# An antibody Fv against a Methanocorpusculum DUF4296 domain-containing protein

Target: MPDYKIYIPEAKAPVLYQFKEQFGKDASGMIVDFIENALRHAGSSETITCSADQIHQTYFGDIESEKAFLYLFETRESAKLAIKNRLDALYQKHPDIYLDVLAQFKEKYPNLAKITGINQ

Starting Fv, each chain numbered sequentially: VH: EVQLVESGGGLVQPGGSLRLSCAASGFTFSSRAIHWVRQAPGKGLEWVAYIFPNTGRTYYADSVKGRFTISADTSKNTAYLQMNSLRAEDTAVYYCARLVIPGLDEEGDYWGQGTLVTVSS VL: DIQMTQSPSSLSASVGDRVTITCRASQSINDNLAWYQQKPGKAPKLLIYSASTLQSGVPSRFSGSRSGTDFTLTISSLQPEDFATYYCQQNYNGLYTFGQGTKVEIK

Backbone model:
């Protein structure tokens, strides 16, 4: 039985450990099935393409509501900084779609956009 | 205060090479894209390239791809434009700049004074 | 690849005139257009970004607007210091494109 090694970033390791704990010996087969499904959809804009919707979900999908997000921070300035850091990371990684994702952010989270100085 | 100062311009023959420098101060150099923009004598502005100094990611205009390389040295707060296989149409004043990014910047653009590159026989 | 068509190439106007300069994008760029002013021997100066947001310190006689892919810079009452060349610039696709410029001269 061949062994294959994949680097897992330390920040993602807890997800892998919980997956292995829950599924035991089936975990490896489930991972391979996921990879096969992803490869079957390779070359399709619907499966591998980094759309603005997918990137928005990656950077802001954890925000259930603006009030819940703001509750996590002691001040409006610290909440502003958290959003600015996400926007900076987004711009550096996806400059070609940054403005589309920013437009979606402004529409979905108008009060957070106001706090960060993103008007319109 | 934010400052960008270009240097390294001069006269060079076609097919030659030249390296421009952009010394930056007054902001966190590694966290901002640094751009090169050029202007041929009597002509309009043309964007050339930019780099993210902290990641090294680079982007180029089609007119210079394969001939120009933008780089950065964060220990010196300096960006560079290596220009190879120079042509007469590369004759221009070259500016470095930090351009406004909606959502991230509240202070606007910063531009250097420009440095002249002349490509002539 | 996104092209910006700026018009007119030049114009002559008198102090006090209303001046209008246009740019058209070859595709939708939403509001992602900036206007620059450049005087001879100087670096460009940002006037407006995001189509209509006036940069701090820029006089209110400058304004920008969008209709679809058509963008307009307006100077409501031209002043002597406004004789310059104006450029539009898009940055929608992570790359940058300037229009060819509009020179505003004294009539």
């Amino acid at each position: 039985m061949p062994d294959y090694k994949i680097y897992i970033p330390e920040a993602k390791a807890p997800v892998l450990y919980q997956f292995k704990e829950q599924f035991g010996k089936d975990a490896s087969g489930m991972i391979v099935d996921f990879i096969e499904n992803a490869l079957r959809h390779a070359g399709s804009s619907e499966t591998i393409t980094c759309s603005a919707d997918q990137i928005h979900q990656t950077y802001f999908g954890d925000i259930e509501s603006e009030k819940a997000f703001l509750y996590l921070f002691e001040t409006r300035e610290s909440a502003k900084l958290a959003i600015k850091n996400r926007l900076d990371a987004l711009y550096q990684k996806h400059p070609d779609i940054y403005l589309d994702v920013l437009a979606q952010f402004k529409e979905k989270y108008p009060n957070l956009a106001k706090i960060t100085g993103i008007n319109q | 205060e934010v400052q960008l100062v270009e240097s390294g311009g001069g006269l060079v023959q076609p097919g030659g090479s030249l390296r421009l420098s952009c010394a930056a101060s007054g902001f966190t150099f590694s966290s901002r894209a640094i751009h090169w923009v050029r202007q041929a004598p009597g002509k309009g502005l043309e964007w050339v390239a930019y780099i993210f100094p902290n990641t090294g990611r680079t982007y180029y205009a089609d007119s210079v791809k394969g001939r120009f390389t933008i780089s950065a040295d964060t220990s010196k707060n300096t960006a560079y434009l290596q220009m190879n296989s120079l042509r007469a149409e590369d004759t221009a004043v070259y500016y470095c700049a930090r351009l406004v990014i909606p959502g991230l910047d509240e202070e606007g653009d910063y531009w250097g004074q420009g440095t002249l590159v002349t490509v002539s026989s | 690849d996104i092209q910006m068509t700026q018009s007119p190439s030049s114009l002559s106007a008198s102090v006090g005139d209303r001046v209008t300069i246009t740019c058209r994008a070859s595709q939708s760029i939403n509001d992602n257009l900036a206007w620059y002013q450049q005087k001879p021997g100087k670096a460009p100066k940002l006037l407006i970004y995001s189509a209509s947001t006036l940069q701090s310190g820029v006089p209110s006689r400058f304004s920008g607007s969008r209709s679809g892919t058509d963008f307009t810079l307006t100077i409501s009452s031209l002043q002597p210091e406004d004789f310059a060349t104006y450029y539009c610039q898009q940055n929608y696709n992570g790359l940058y494109t300037f229009g060819q410029g509009t020179k505003v001269e004294i009539k």

Every structure and outcome here came from computation, and no affinity was measured.

## The CDR-H3 loop

We began with H:I101->A (H: and L: mark the binder's heavy and light chains; target residues have no prefix). The isoleucine lay against Y91 and Y98. Predicted binding fell sharply relative to the starting design, our reference, and no reliable pose emerged. Alanine was probably too short to cover these aromatic rings.

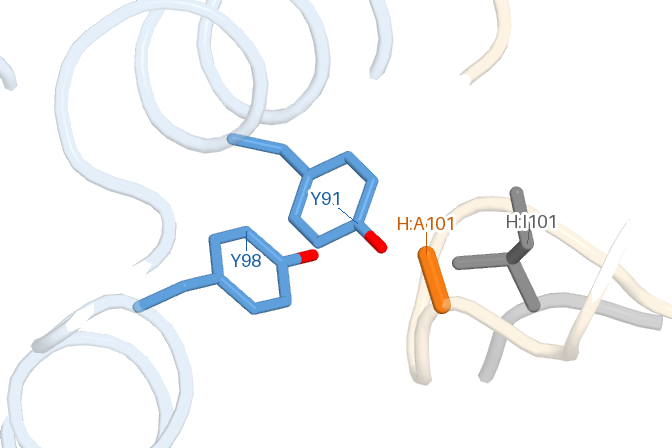
H:I101->A beside Y91 and Y98, with the old side chain gray, the new one orange and target residues blue. Each close-up shows one of several predicted models, with close polar atoms joined by dashes; only those that persist from model to model count as bonds in the text.

Next came H:G103->R + L:G94->N. The backbone of H:G103 hydrogen-bonded to K84, while L:G94 grazed D96. Modeling suggested that the binder lost affinity. Its placement was uncertain, and neither substitution could be singled out, although replacing glycine restricts the shapes a loop can adopt.

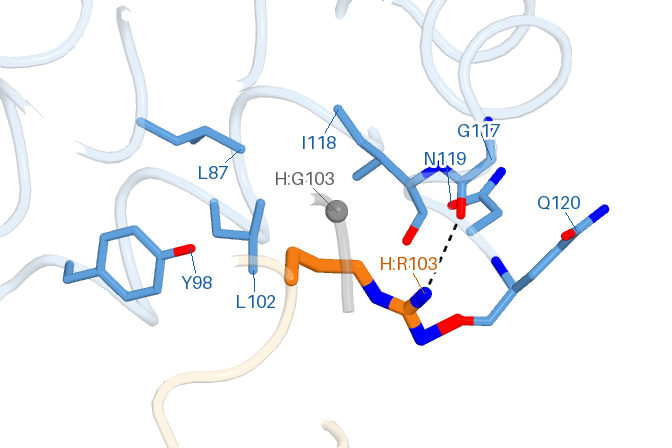
H:G103->R near L87, Y98, L102 and I118.

H:L104->W replaced a leucine that touched L87, D88, Y91 and Y98 and bonded to K84 through its backbone. The modeled association deteriorated greatly, leaving no dependable pose. The indole may have been too large for a niche that suited leucine.

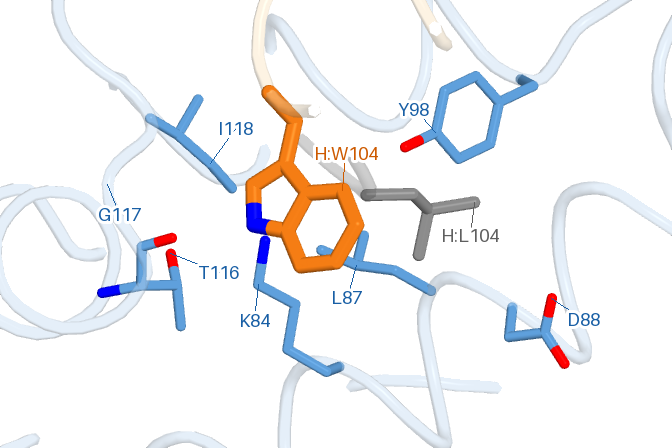
H:L104->W among K84, L87, D88 and Y98.

## CDR-L1 and CDR-H3

L:N30->S altered a residue that only brushed D100. Predicted binding improved, and this variant became the reference. Serine itself just skimmed A103, but L:N32 and the L:N93 backbone gained hydrogen bonds to D100. Meanwhile, L:Y92 lost its bond to D100, and H:E106 its salt bridge to K80. The smaller side chain perhaps let its neighbors settle around the aspartate.

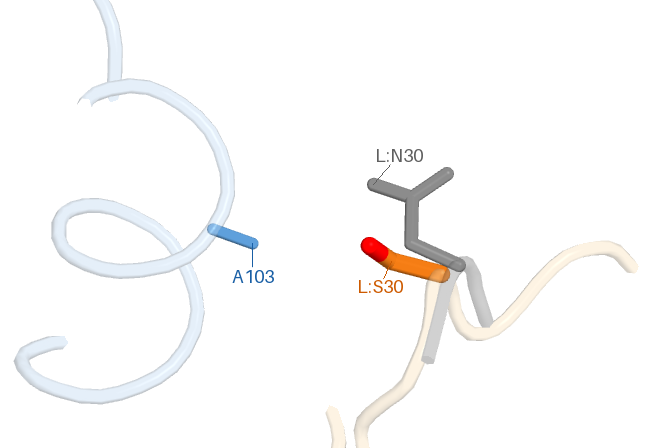
L:N30->S beside A103.

H:G103->Y returned to the glycine bonded to K84. The calculations suggested a loss of affinity. Tyrosine reached K84, L87, T116, G117 and I118, but the backbone hydrogen bond disappeared. The added packing apparently could not replace the loop geometry that glycine allowed.

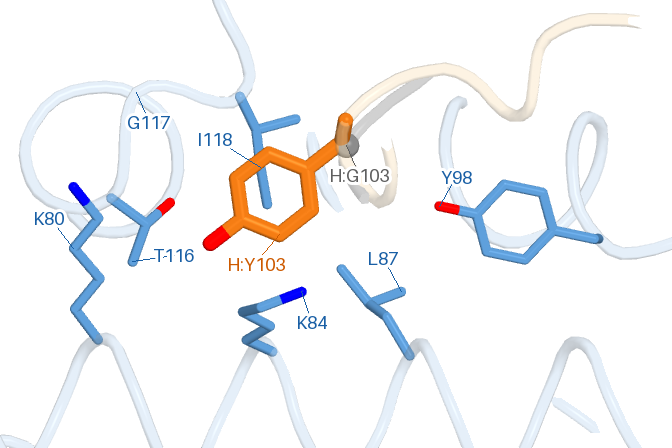
H:G103->Y with K84, L87 and T116 through I118.

H:I101->P put a ring in place of the isoleucine resting on Y91 and Y98. Association appeared much weaker in the model, which found no convincing pose. Proline likely reached less far toward the tyrosines and may also have distorted the backbone.

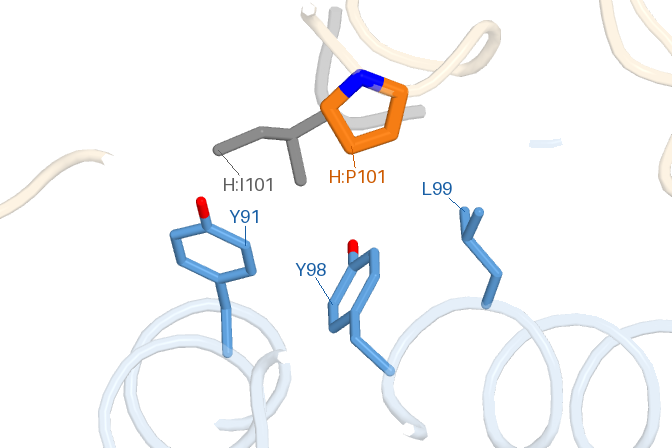
H:I101->P near Y91, Y98 and L99.

## Around target Y91 and D96

H:Y59->R changed a CDR-H2 tyrosine that packed against D96 and hydrogen-bonded to it. Predicted binding was essentially unchanged, so we kept the reference. Arginine formed a salt bridge with D96, seemingly an even trade for the tyrosine's contacts.

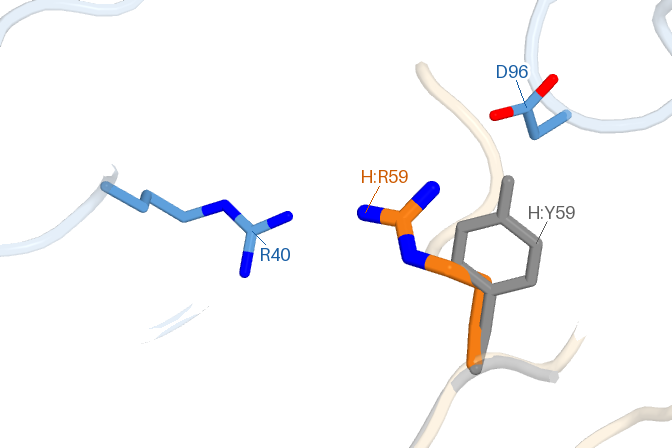
H:Y59->R with R40 and D96.

H:I101->L + L:N91->H combined the position facing Y91 and Y98 with a CDR-L3 residue touching L99. Modeling suggested a gain in affinity, and we carried both forward. Leucine preserved the tyrosine contacts, while histidine kept L99 and added a hydrogen bond to the D96 backbone. L:Y92 no longer packed against D100. The new bond plausibly helped, but the two contributions were not separated.

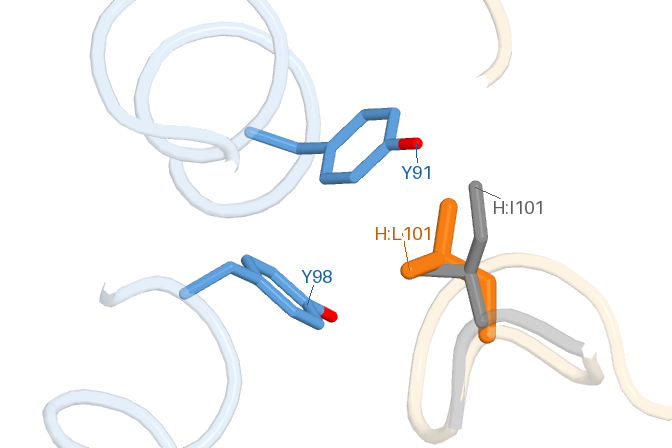
H:I101->L against Y91 and Y98.

We then tested H:F52->V + L:G94->K. The phenylalanine covered Y91, Q92 and P95, and the glycine shared a backbone-to-backbone hydrogen bond with D96. The modeled association weakened. Valine retained only P95, and lysine exchanged the backbone bond for packing and a salt bridge with D96. Hydrogen bonds also vanished between H:S31 and Q92, H:G103 and K84, and L:H91 and the D96 backbone. The new charge pair apparently could not offset these losses.

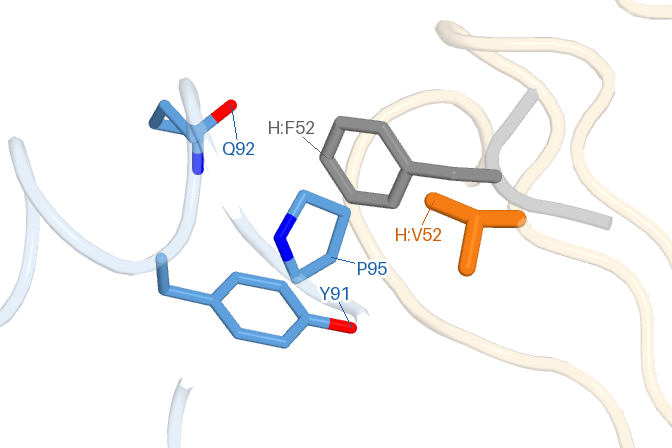
H:F52->V facing Y91, Q92 and P95.

In H:A33->F + H:F52->L, the alanine's backbone had bonded to Y91, while H:F52 had spanned Y91, Q92 and P95. Predicted binding was reduced. H:F33 kept the backbone bond and lay against Y91 and P95, and L:T53 gained contacts with Q120. However, H:L52 touched only P95, and H:S31 again lost its bond to Q92. Both variants that shrank H:F52 thus lost Q92 contacts, suggesting a role for its ring, though neither changed it alone.

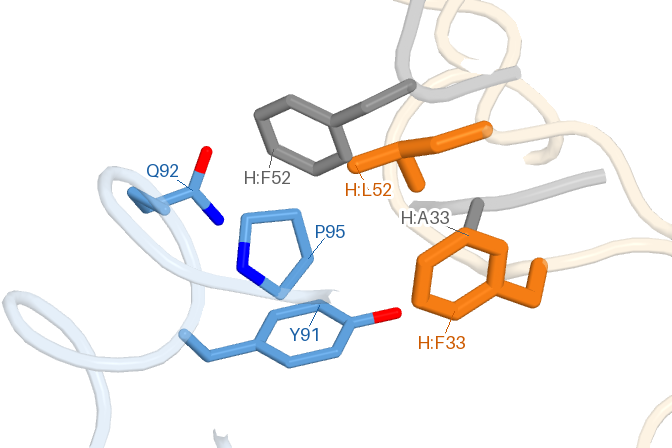
H:A33->F + H:F52->L around Y91, Q92 and P95.

## The helical face around Y98 and L99

H:P102->F + H:L104->Y made two CDR-H3 positions aromatic. The proline had touched L99 and bonded to Y98 through its backbone, and the leucine had nestled among L87, D88, Y91 and Y98. Modeling suggested a large loss of affinity, with no trustworthy pose. Crowding at H:104 would fit the tryptophan result, but losing proline's rigidity could also have mattered.

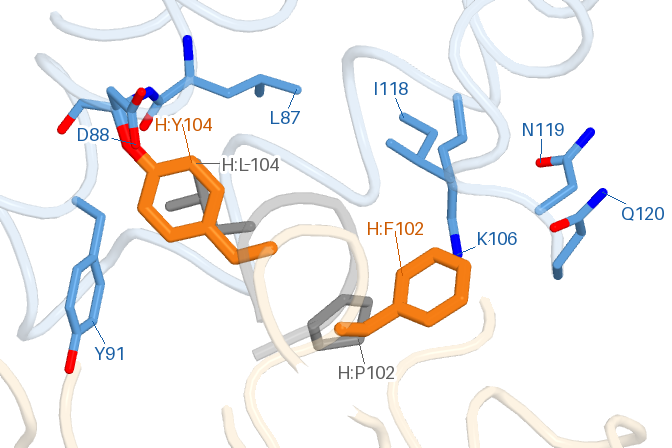
H:P102->F + H:L104->Y with L87, D88, Y91 and I118.

H:L101->F enlarged the leucine lying against Y91 and Y98. The computed association deteriorated severely, and the binder could not be placed reliably. Together with alanine and proline, this suggested a narrow preference for a medium-sized, branched aliphatic side chain.

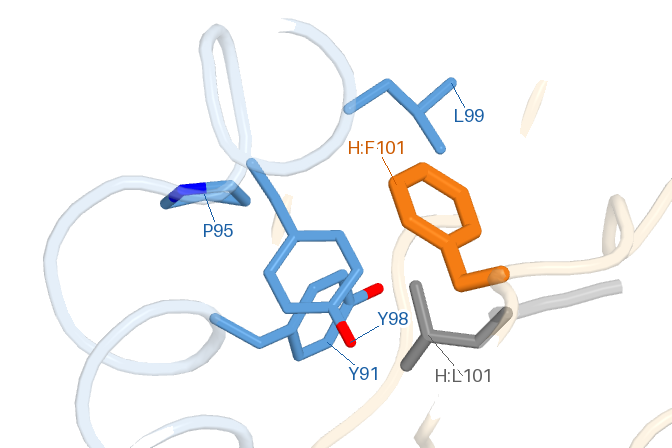
H:L101->F near Y91, P95, Y98 and L99.

H:G103->L + L:N32->S changed the glycine bonded to K84 and an asparagine that packed on L99 and hydrogen-bonded to both its backbone and D100. Predicted binding dropped steeply, without a credible pose. Leucine may have strained the loop, and serine may have been too short to bridge those partners; either could have been responsible.

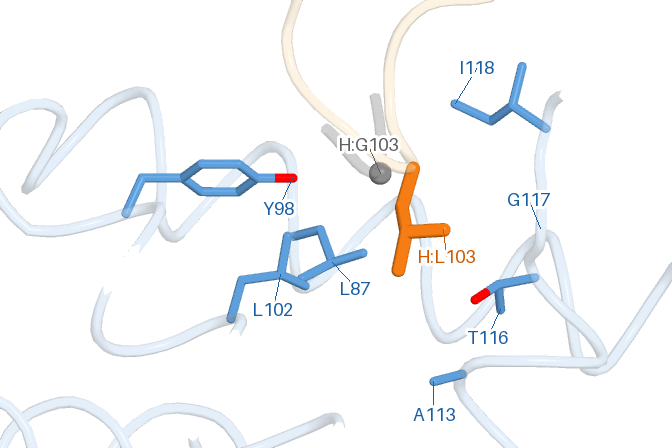
H:G103->L near L87, Y98, L102 and I118.

## The flanks, near D96, K84 and D100

H:Y50->F + H:Y59->R altered two CDR-H2 tyrosines. H:Y50 made only glancing contact with P95 and D96, whereas H:Y59 packed and hydrogen-bonded with D96. The binder gained affinity in the model and became the reference. H:F50 settled against D96, H:R59 formed a salt bridge to it, and H:R57 gained contact with P95. Since the arginine alone had been neutral on an earlier reference, removing the H:Y50 hydroxyl may have helped, independently or in combination.

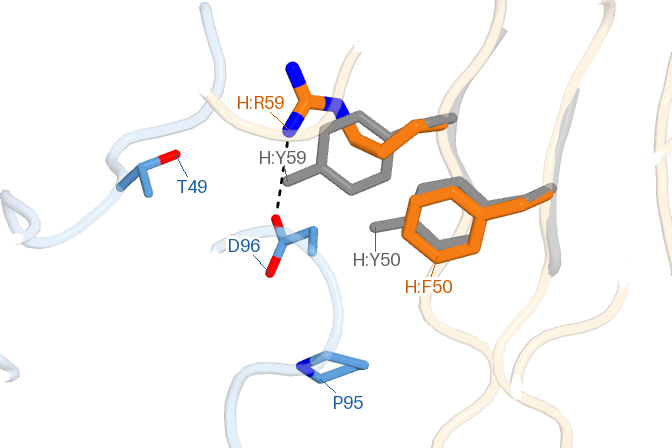
H:Y50->F + H:Y59->R with T49, P95 and D96.

On this reference we revisited H:G103->Y, where glycine still bonded to K84. The modeled association deteriorated. Tyrosine again touched K84, L87 and T116 through I118 while giving up the backbone bond. H:R59 gained packing on D96, but H:L104 lost contact with Y91, and L:H91 lost a hydrogen bond to D100. The added bulk probably displaced the loop and disturbed contacts farther away.

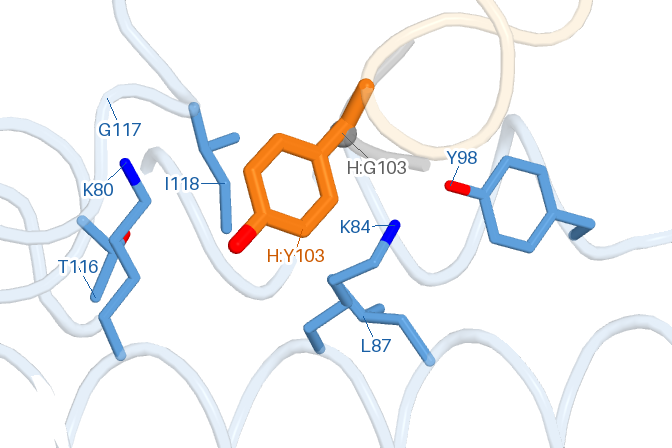
H:G103->Y beside K84, L87 and T116 through I118.

L:Y92->N replaced a tyrosine that by now scarcely reached D100. Predicted binding held about level, and the reference stayed. Asparagine made similarly faint contact, suggesting that this side chain contributed little.

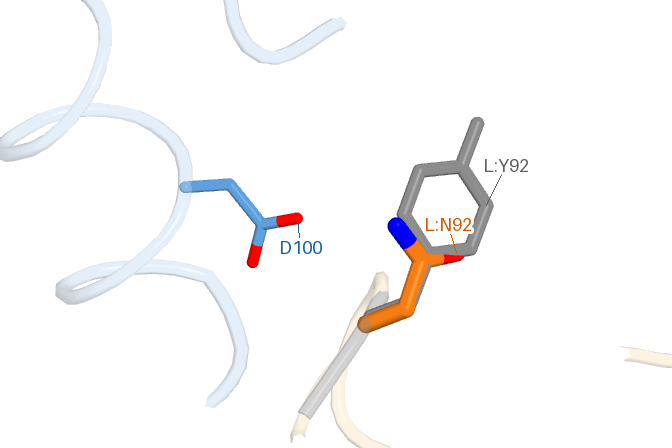
L:Y92->N beside D100.

## The assembled interface

The best design carried L:N30->S + H:I101->L + L:N91->H + H:Y50->F + H:Y59->R. It was predicted to bind far better than the starting Fv, with a confidently modeled interface.

Its sequence: VH: EVQLVESGGGLVQPGGSLRLSCAASGFTFSSRAIHWVRQAPGKGLEWVAFIFPNTGRTRYADSVKGRFTISADTSKNTAYLQMNSLRAEDTAVYYCARLVLPGLDEEGDYWGQGTLVTVSS VL: DIQMTQSPSSLSASVGDRVTITCRASQSISDNLAWYQQKPGKAPKLLIYSASTLQSGVPSRFSGSRSGTDFTLTISSLQPEDFATYYCQQHYNGLYTFGQGTKVEIK

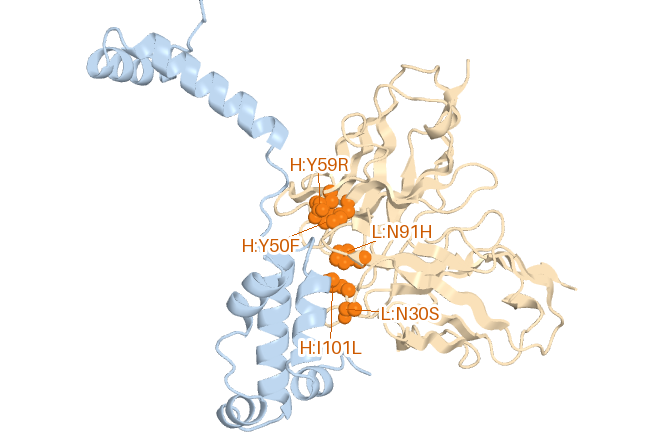
The whole final complex, with the target pale blue, the binder pale orange and side chains that differ from the start as orange spheres.

The predictions favored a closely fitted CDR-H3 against the target's helical surface. That meant leucine or isoleucine at H:101 against Y91 and Y98, proline retained at H:102 beside L99, glycine at H:103 bonding to K84, and leucine at H:104 among L87, D88, Y91 and Y98. They also favored keeping phenylalanine at H:52 across Y91, Q92 and P95.

Around the acidic residues, the favored design combined packing with polar partners. D96 met H:F50, salt bridges from H:R57 and H:R59, and backbone contacts with L:H91 and L:G94. The L99 and D100 patch took hydrogen bonds from L:N32, L:H91 and the L:N93 backbone, with a small serine nearby at L:30.

The models argued against aromatic bulk at H:101, H:103 or H:104, against alanine or proline at H:101, and, less conclusively, against shrinking H:F52. Extra packing or a new salt bridge did not pay off in variants that sacrificed backbone hydrogen bonds.